Student: The target is the ribosomal silencing factor RsfS from a Myxococcales bacterium.

Target sequence: MTSPTAPTPDTTDAPNQAADDTARRTALQIVGAALDKKAVNAQIVDVRGKVDYCDYVVVMSGRSDRQVTAITKGIDRDLREKHGVRPLGVEGLAQARWVLMDFGDVIVHVFHDEVRGYYDLEALWMDAPRVPYDAAPAD

Starting minibinder sequence: MTREEKRQRLLAFVSFVQKNPAPDFESFEEWLERFERRVGPVPNPHILELMKHVYRALKRRAQ

Tutor: Every structure and binding outcome here comes from computation, not experiment.

Student: Binder K6, in helix 1, lies against target Y53 and forms a salt bridge with D52. What is the verdict on K6V: tighter, looser or the same?

Tutor: About the same, as predicted. Valine gives up the salt bridge but still touches Y53, and binder L10 gains contact with target L100. The charge pair seems dispensable. The baseline keeps K6.

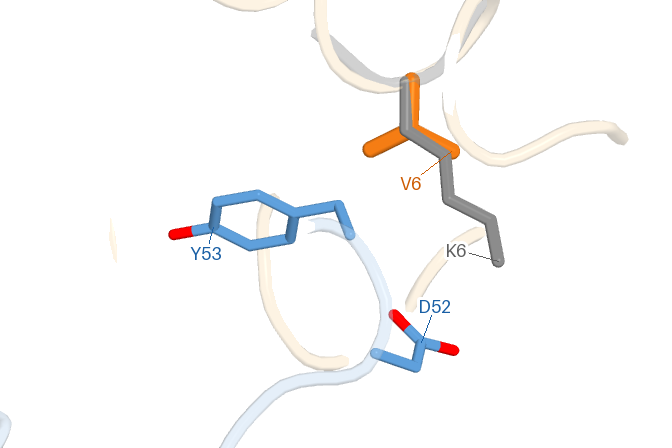
K6V beside target D52 and Y53, with the old side chain in gray, the new one in orange and target residues in blue. Dashes in these pictures mark polar contacts in a single prediction; the discussion ignores those that don't recur across predictions.

Student: Binder R61, in helix 3, rests on target Y118. How does R61A look for binding?

Tutor: Promising: predicted binding improves, and R61A enters the baseline. Alanine still touches Y118, while binder Q18 loses a hydrogen bond to the target W98 backbone and binder H53 leaves target L121. Those changes don't explain the gain, though a long, flexible, charged side chain may be a needless cost here.

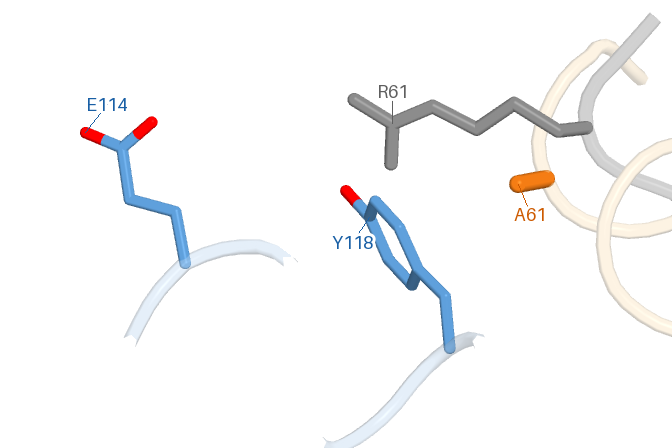
R61A with target E114 and Y118.

Student: Binder H46, in helix 3, contacts target V51, D52 and Y53 and hydrogen-bonds to the K50 backbone. Claim: the H46E variant and the baseline bind about equally. True or false?

Tutor: False; the variant is predicted to bind worse. Of those contacts, glutamate keeps only V51, and it brings a negative charge close to D52. Repulsion and lost packing probably both count against it.

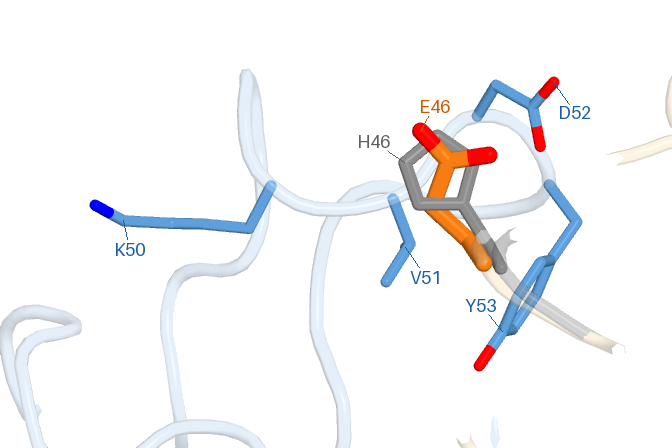
H46E with target K50, V51, D52 and Y53.

Student: Back to binder K6, which touches target D52 and Y53. K6R: keep or toss?

Tutor: Toss; modelled binding worsens. Arginine retains the salt bridge and adds a hydrogen bond to the D52 backbone, but binder R7 loses its bond to the Y53 backbone. The larger group may disturb its neighbor.

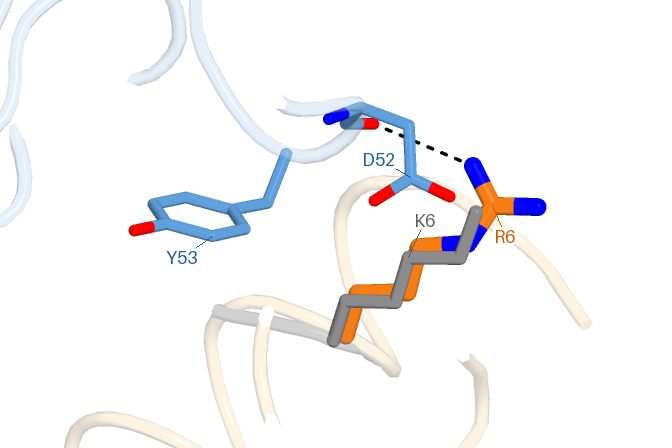
K6R with target D52 and Y53.

Student: Binder L50, in helix 3, sits against target L124. Does L50F weaken the interaction?

Tutor: Yes, the predicted interaction weakens. The ring reaches target W98, H109, L121 and W125 as well as L124. Elsewhere, though, binder F13 leaves target W98, binder V14 leaves target E91, and binder H46 loses its backbone partner, target K50. Fitting the ring in may shift the rest of the binder.

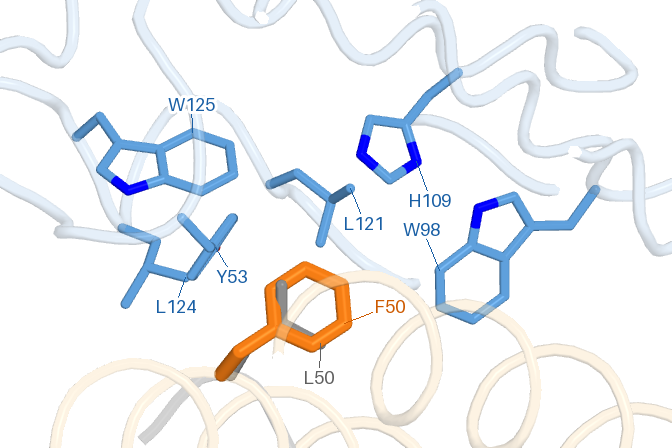
L50F with target Y53, W98, H109, L121, L124 and W125.

Student: Binder S15, in helix 1, contacts target E91. Is S15A tighter, looser or the same?

Tutor: Looser, by prediction. Alanine only grazes E91. A small polar side chain may suit that acidic neighbor better, although serine shows no hydrogen bond to it.

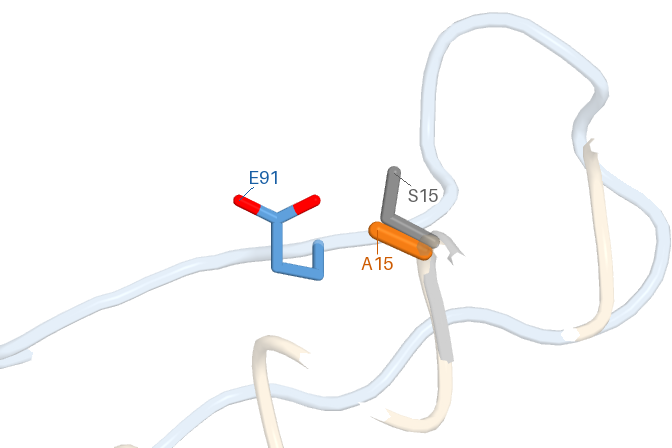
S15A with target E91.

Student: Binder Q18, further along helix 1, lies against target Q95. How does Q18L look?

Tutor: Poor; computed binding deteriorates. Leucine still meets Q95, while binder F13 slips off target W98. Glutamine can hydrogen-bond to the W98 backbone, as it does in the starting design, and leucine's side chain cannot, which may matter at this polar spot.

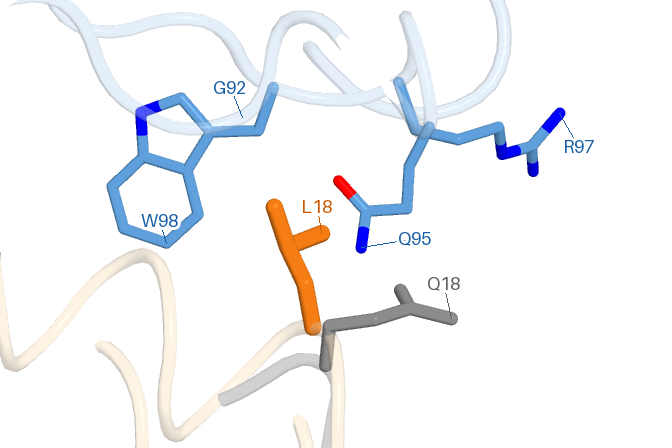
Q18L with target G92, Q95, R97 and W98.

Student: Binder R7, in helix 1, forms a salt bridge with target D102, hydrogen-bonds to the Y53 and G104 backbones and touches I107. True or false: R7W binds about as well as the baseline?

Tutor: False; it is predicted to bind far worse. Tryptophan keeps the Y53 bond and packs against L88, D102 and G104, but loses the salt bridge, the G104 bond and the I107 contact. This site appears to need arginine's charge and multiple hydrogen-bond donors.

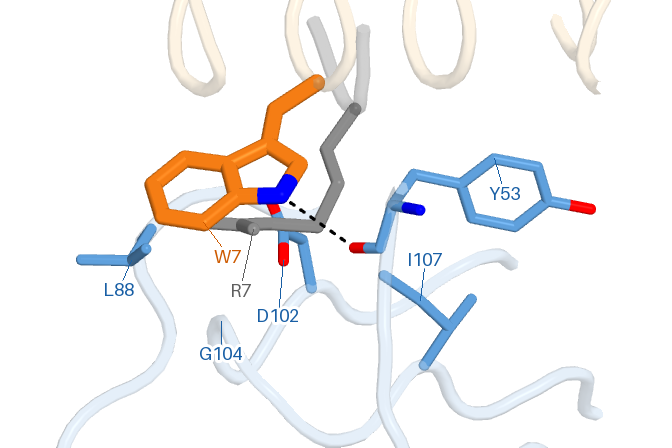
R7W with target Y53, L88, D102, G104 and I107.

Student: Binder V54, in helix 3, nestles against target W98 and Y119. Keep or toss V54W?

Tutor: Toss; predicted binding is much worse. Tryptophan stays on W98 and reaches F111, G117 and L121, but loses Y119. It is probably too bulky to sit where valine fits between the aromatic rings.

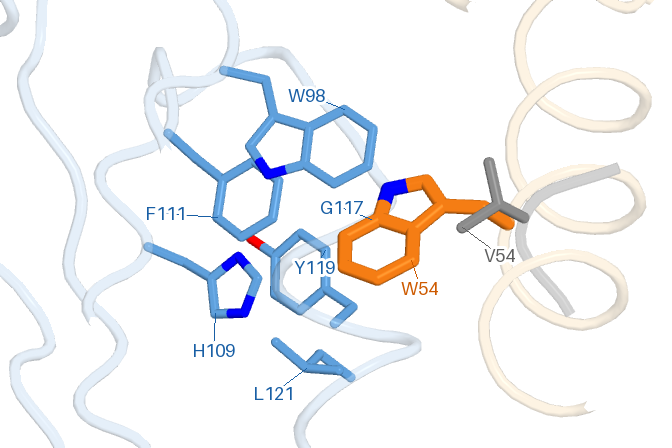
V54W with target W98, H109, F111, G117, Y119 and L121.

Student: Binder L11, in helix 1, lies across target strand residues G89, V90, E91 and L100. Does L11F weaken the interaction?

Tutor: Yes, and by a lot in the prediction. Phenylalanine leaves G89 and extends to M101, D102 and I107, while binder F13 and H46 lose contact with target W98 and Y53, respectively. A rigid ring may keep the helix from settling against the strands.

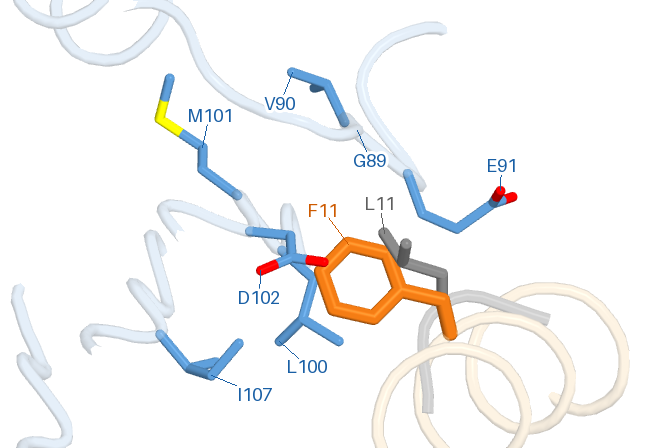
L11F with target G89, V90, E91, L100, M101, D102 and I107.

Student: Binder H46 again, which touches the target loop from K50 to Y53. What is the verdict on H46D?

Tutor: Looser, the model says. Aspartate touches V51 and hydrogen-bonds to the D52 backbone, but loses K50 and Y53 and puts like charges together. Both acids fare worse here, which points to repulsion from D52, the loss of histidine's ring, or both.

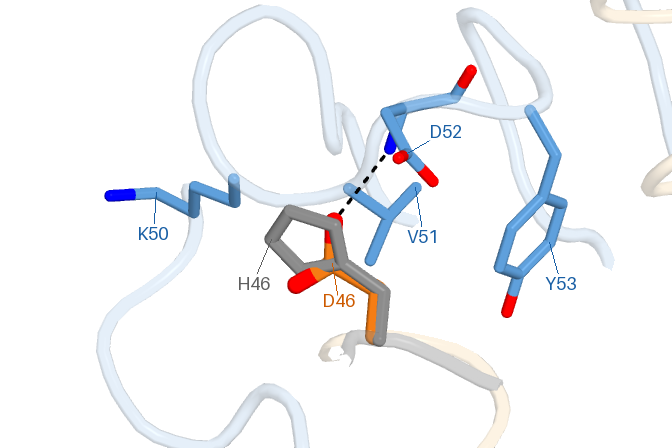
H46D with target K50, V51, D52 and Y53.

Student: Binder E49, in helix 3, leans on target L124. How does E49L look?

Tutor: Poor; predicted binding declines. Pairing two leucines sounds attractive, but the new one hardly reaches L124, so it seems to give up a charge for little hydrophobic packing.

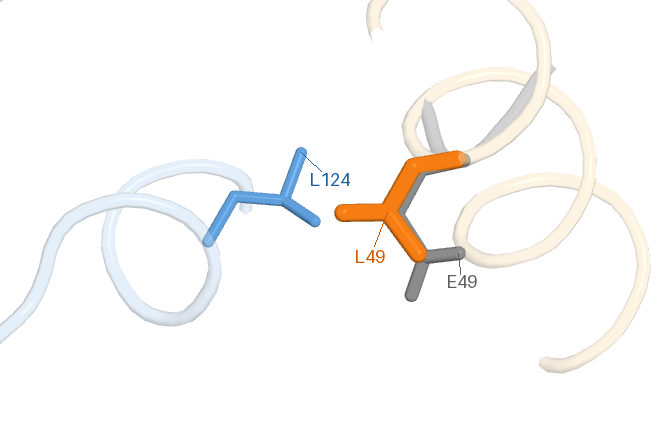
E49L with target L124.

Student: Take the same glutamate beside target L124. Claim: E49W and the baseline bind about equally. True or false?

Tutor: False; the variant is expected to bind worse. Tryptophan does contact L124, so the contacts don't explain the decline. With both hydrophobic replacements worse, this position may be exposed enough to prefer a polar residue.

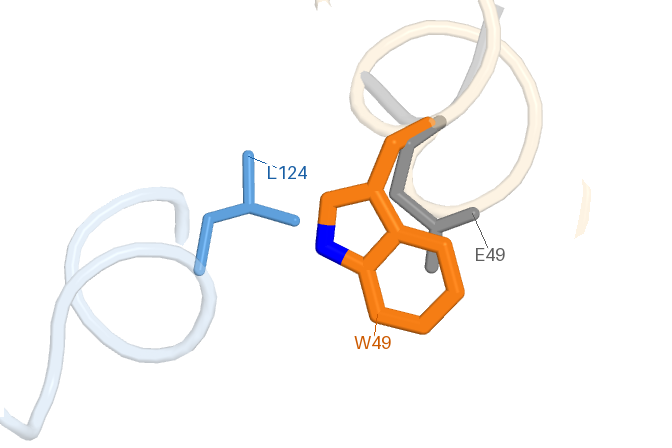
E49W with target L124.

Student: Returning to binder L11, on target G89, V90, E91 and L100: keep or toss L11H?

Tutor: Toss; modelled binding drops sharply. Histidine hydrogen-bonds to D102 but loses V90 and E91, and binder R7 loses its bond to the target Y53 backbone. As with phenylalanine, a ring here reaches toward D102, perhaps intruding on the site R7 uses.

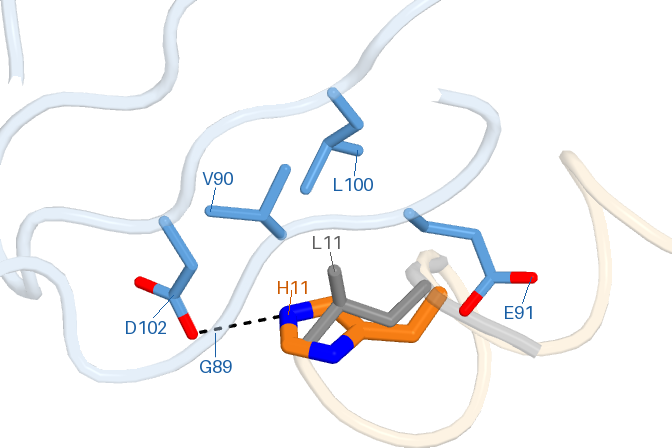
L11H with target G89, V90, E91, L100 and D102.

Student: Binder I47, in helix 3, packs against target Y53. Does I47Y weaken the interaction?

Tutor: Yes, it is predicted to weaken it greatly. The new tyrosine finds no lasting contact with the target. Binder K6 also loses its packing with Y53, and R7 its hydrogen bond there, suggesting that the compact isoleucine helps the binder fit around that residue.

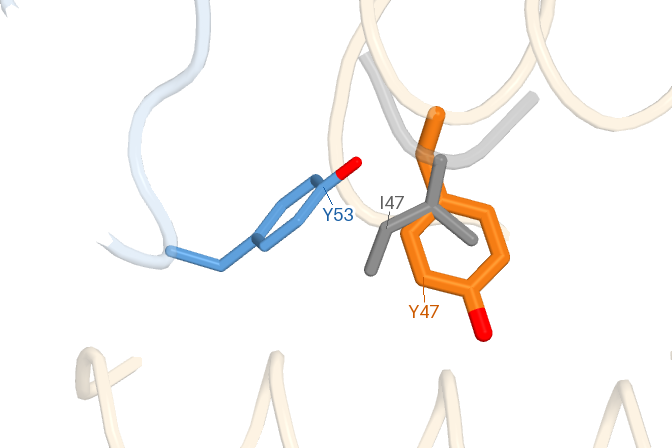
I47Y with target Y53.

Student: What about L11M, where the binder's leucine covers target G89, V90, E91 and L100: tighter, looser or the same?

Tutor: Looser in the prediction, though less so than with the rings. Methionine touches the same residues, so the contacts offer no clear cause. Its extra length and flexibility may carry a cost.

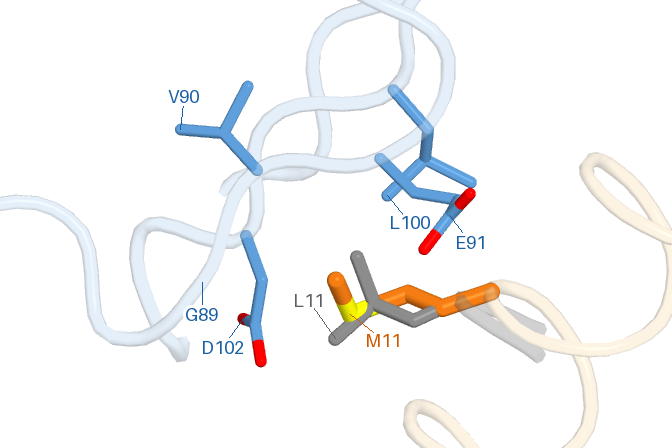
L11M with target G89, V90, E91, L100 and D102.

Student: And how does L11A look, against that same patch of target strands?

Tutor: Unremarkable, with predicted binding about unchanged, so the baseline keeps leucine. Alanine only brushes E91 and L100, while binder L10 and L50 pick up target L100 and L121, respectively, and may compensate. Position 11 seems to tolerate an empty space better than a long or ring-shaped side chain.

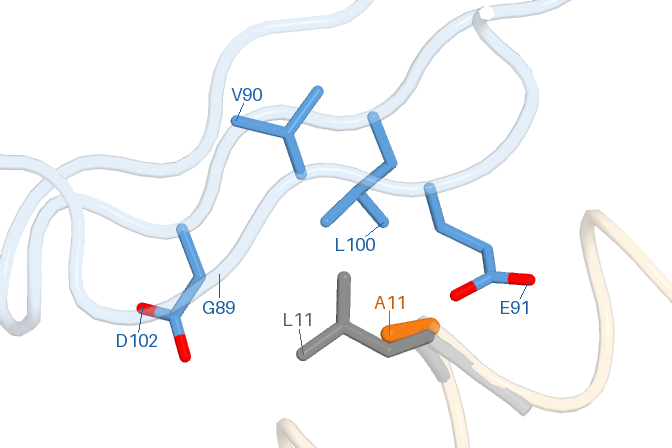
L11A with target G89, V90, E91, L100 and D102.

Student: Binder A57, in helix 3, makes only glancing contact with target Y118 and Y119. True or false: A57N and the baseline bind about equally?

Tutor: False; the variant is predicted to bind better and becomes the baseline. Asparagine hydrogen-bonds to the backbones of Y118 and Y119, and binder H53 gains packing with target D120. The short amide apparently reaches backbone groups that alanine's methyl cannot bond with.

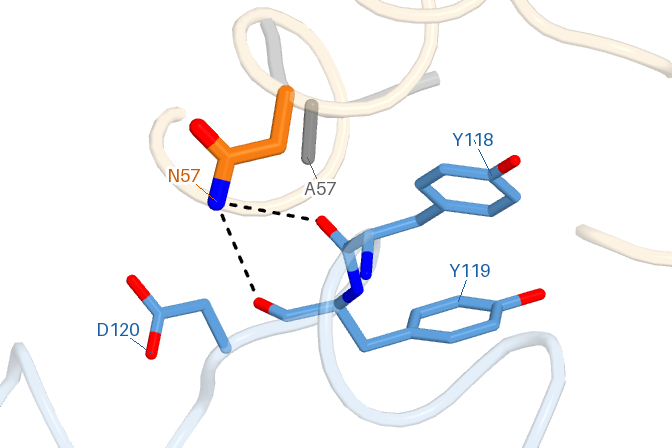
A57N with target Y118, Y119 and D120.

Student: Which design comes out best overall?

Tutor: The one carrying R61A and A57N. It is predicted to bind far better than the starting design, and its modelled interface is confident.

Final sequence: MTREEKRQRLLAFVSFVQKNPAPDFESFEEWLERFERRVGPVPNPHILELMKHVYRNLKRAAQ

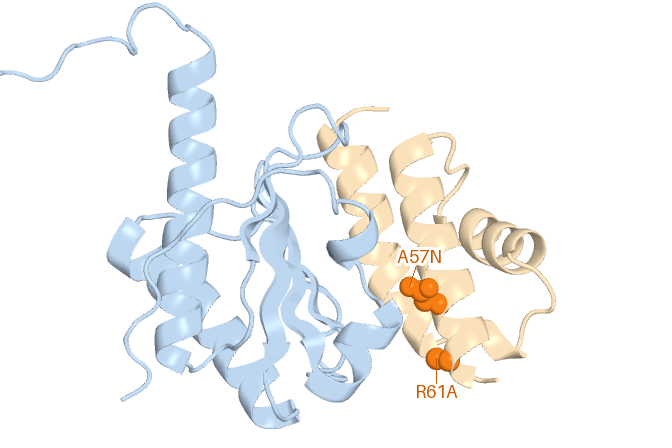
The final complex, with the target in pale blue, the binder in pale orange and the side chains that differ from the start as orange spheres.

Student: So what does this target want from a binder?

Tutor: Around target Y53 and its acidic neighbors, the predictions favor arginine at binder position 7, for D102 and the nearby backbone, a compact isoleucine at 47, and histidine over an acid at 46. Binder R3 also pairs with target D55 and D105, though no variant tests it. Position 6 does as well with valine as with lysine, but worse with arginine.

Across target W98, L100, Y119 and L124, they favor modest aliphatic side chains on the binder: leucine or alanine at 11, leucine at 50 and valine at 54. Near target Y118 and Y119, they favor an asparagine at 57 to bond with the backbone and a small residue at 61. Binder S15, Q18 and E49 are best left polar.

What the predictions discourage is negative charge beside target D52, hydrophobic swaps at those polar positions, and aromatic rings at binder positions 7, 11, 47, 50 and 54, even when a ring touches more of the target.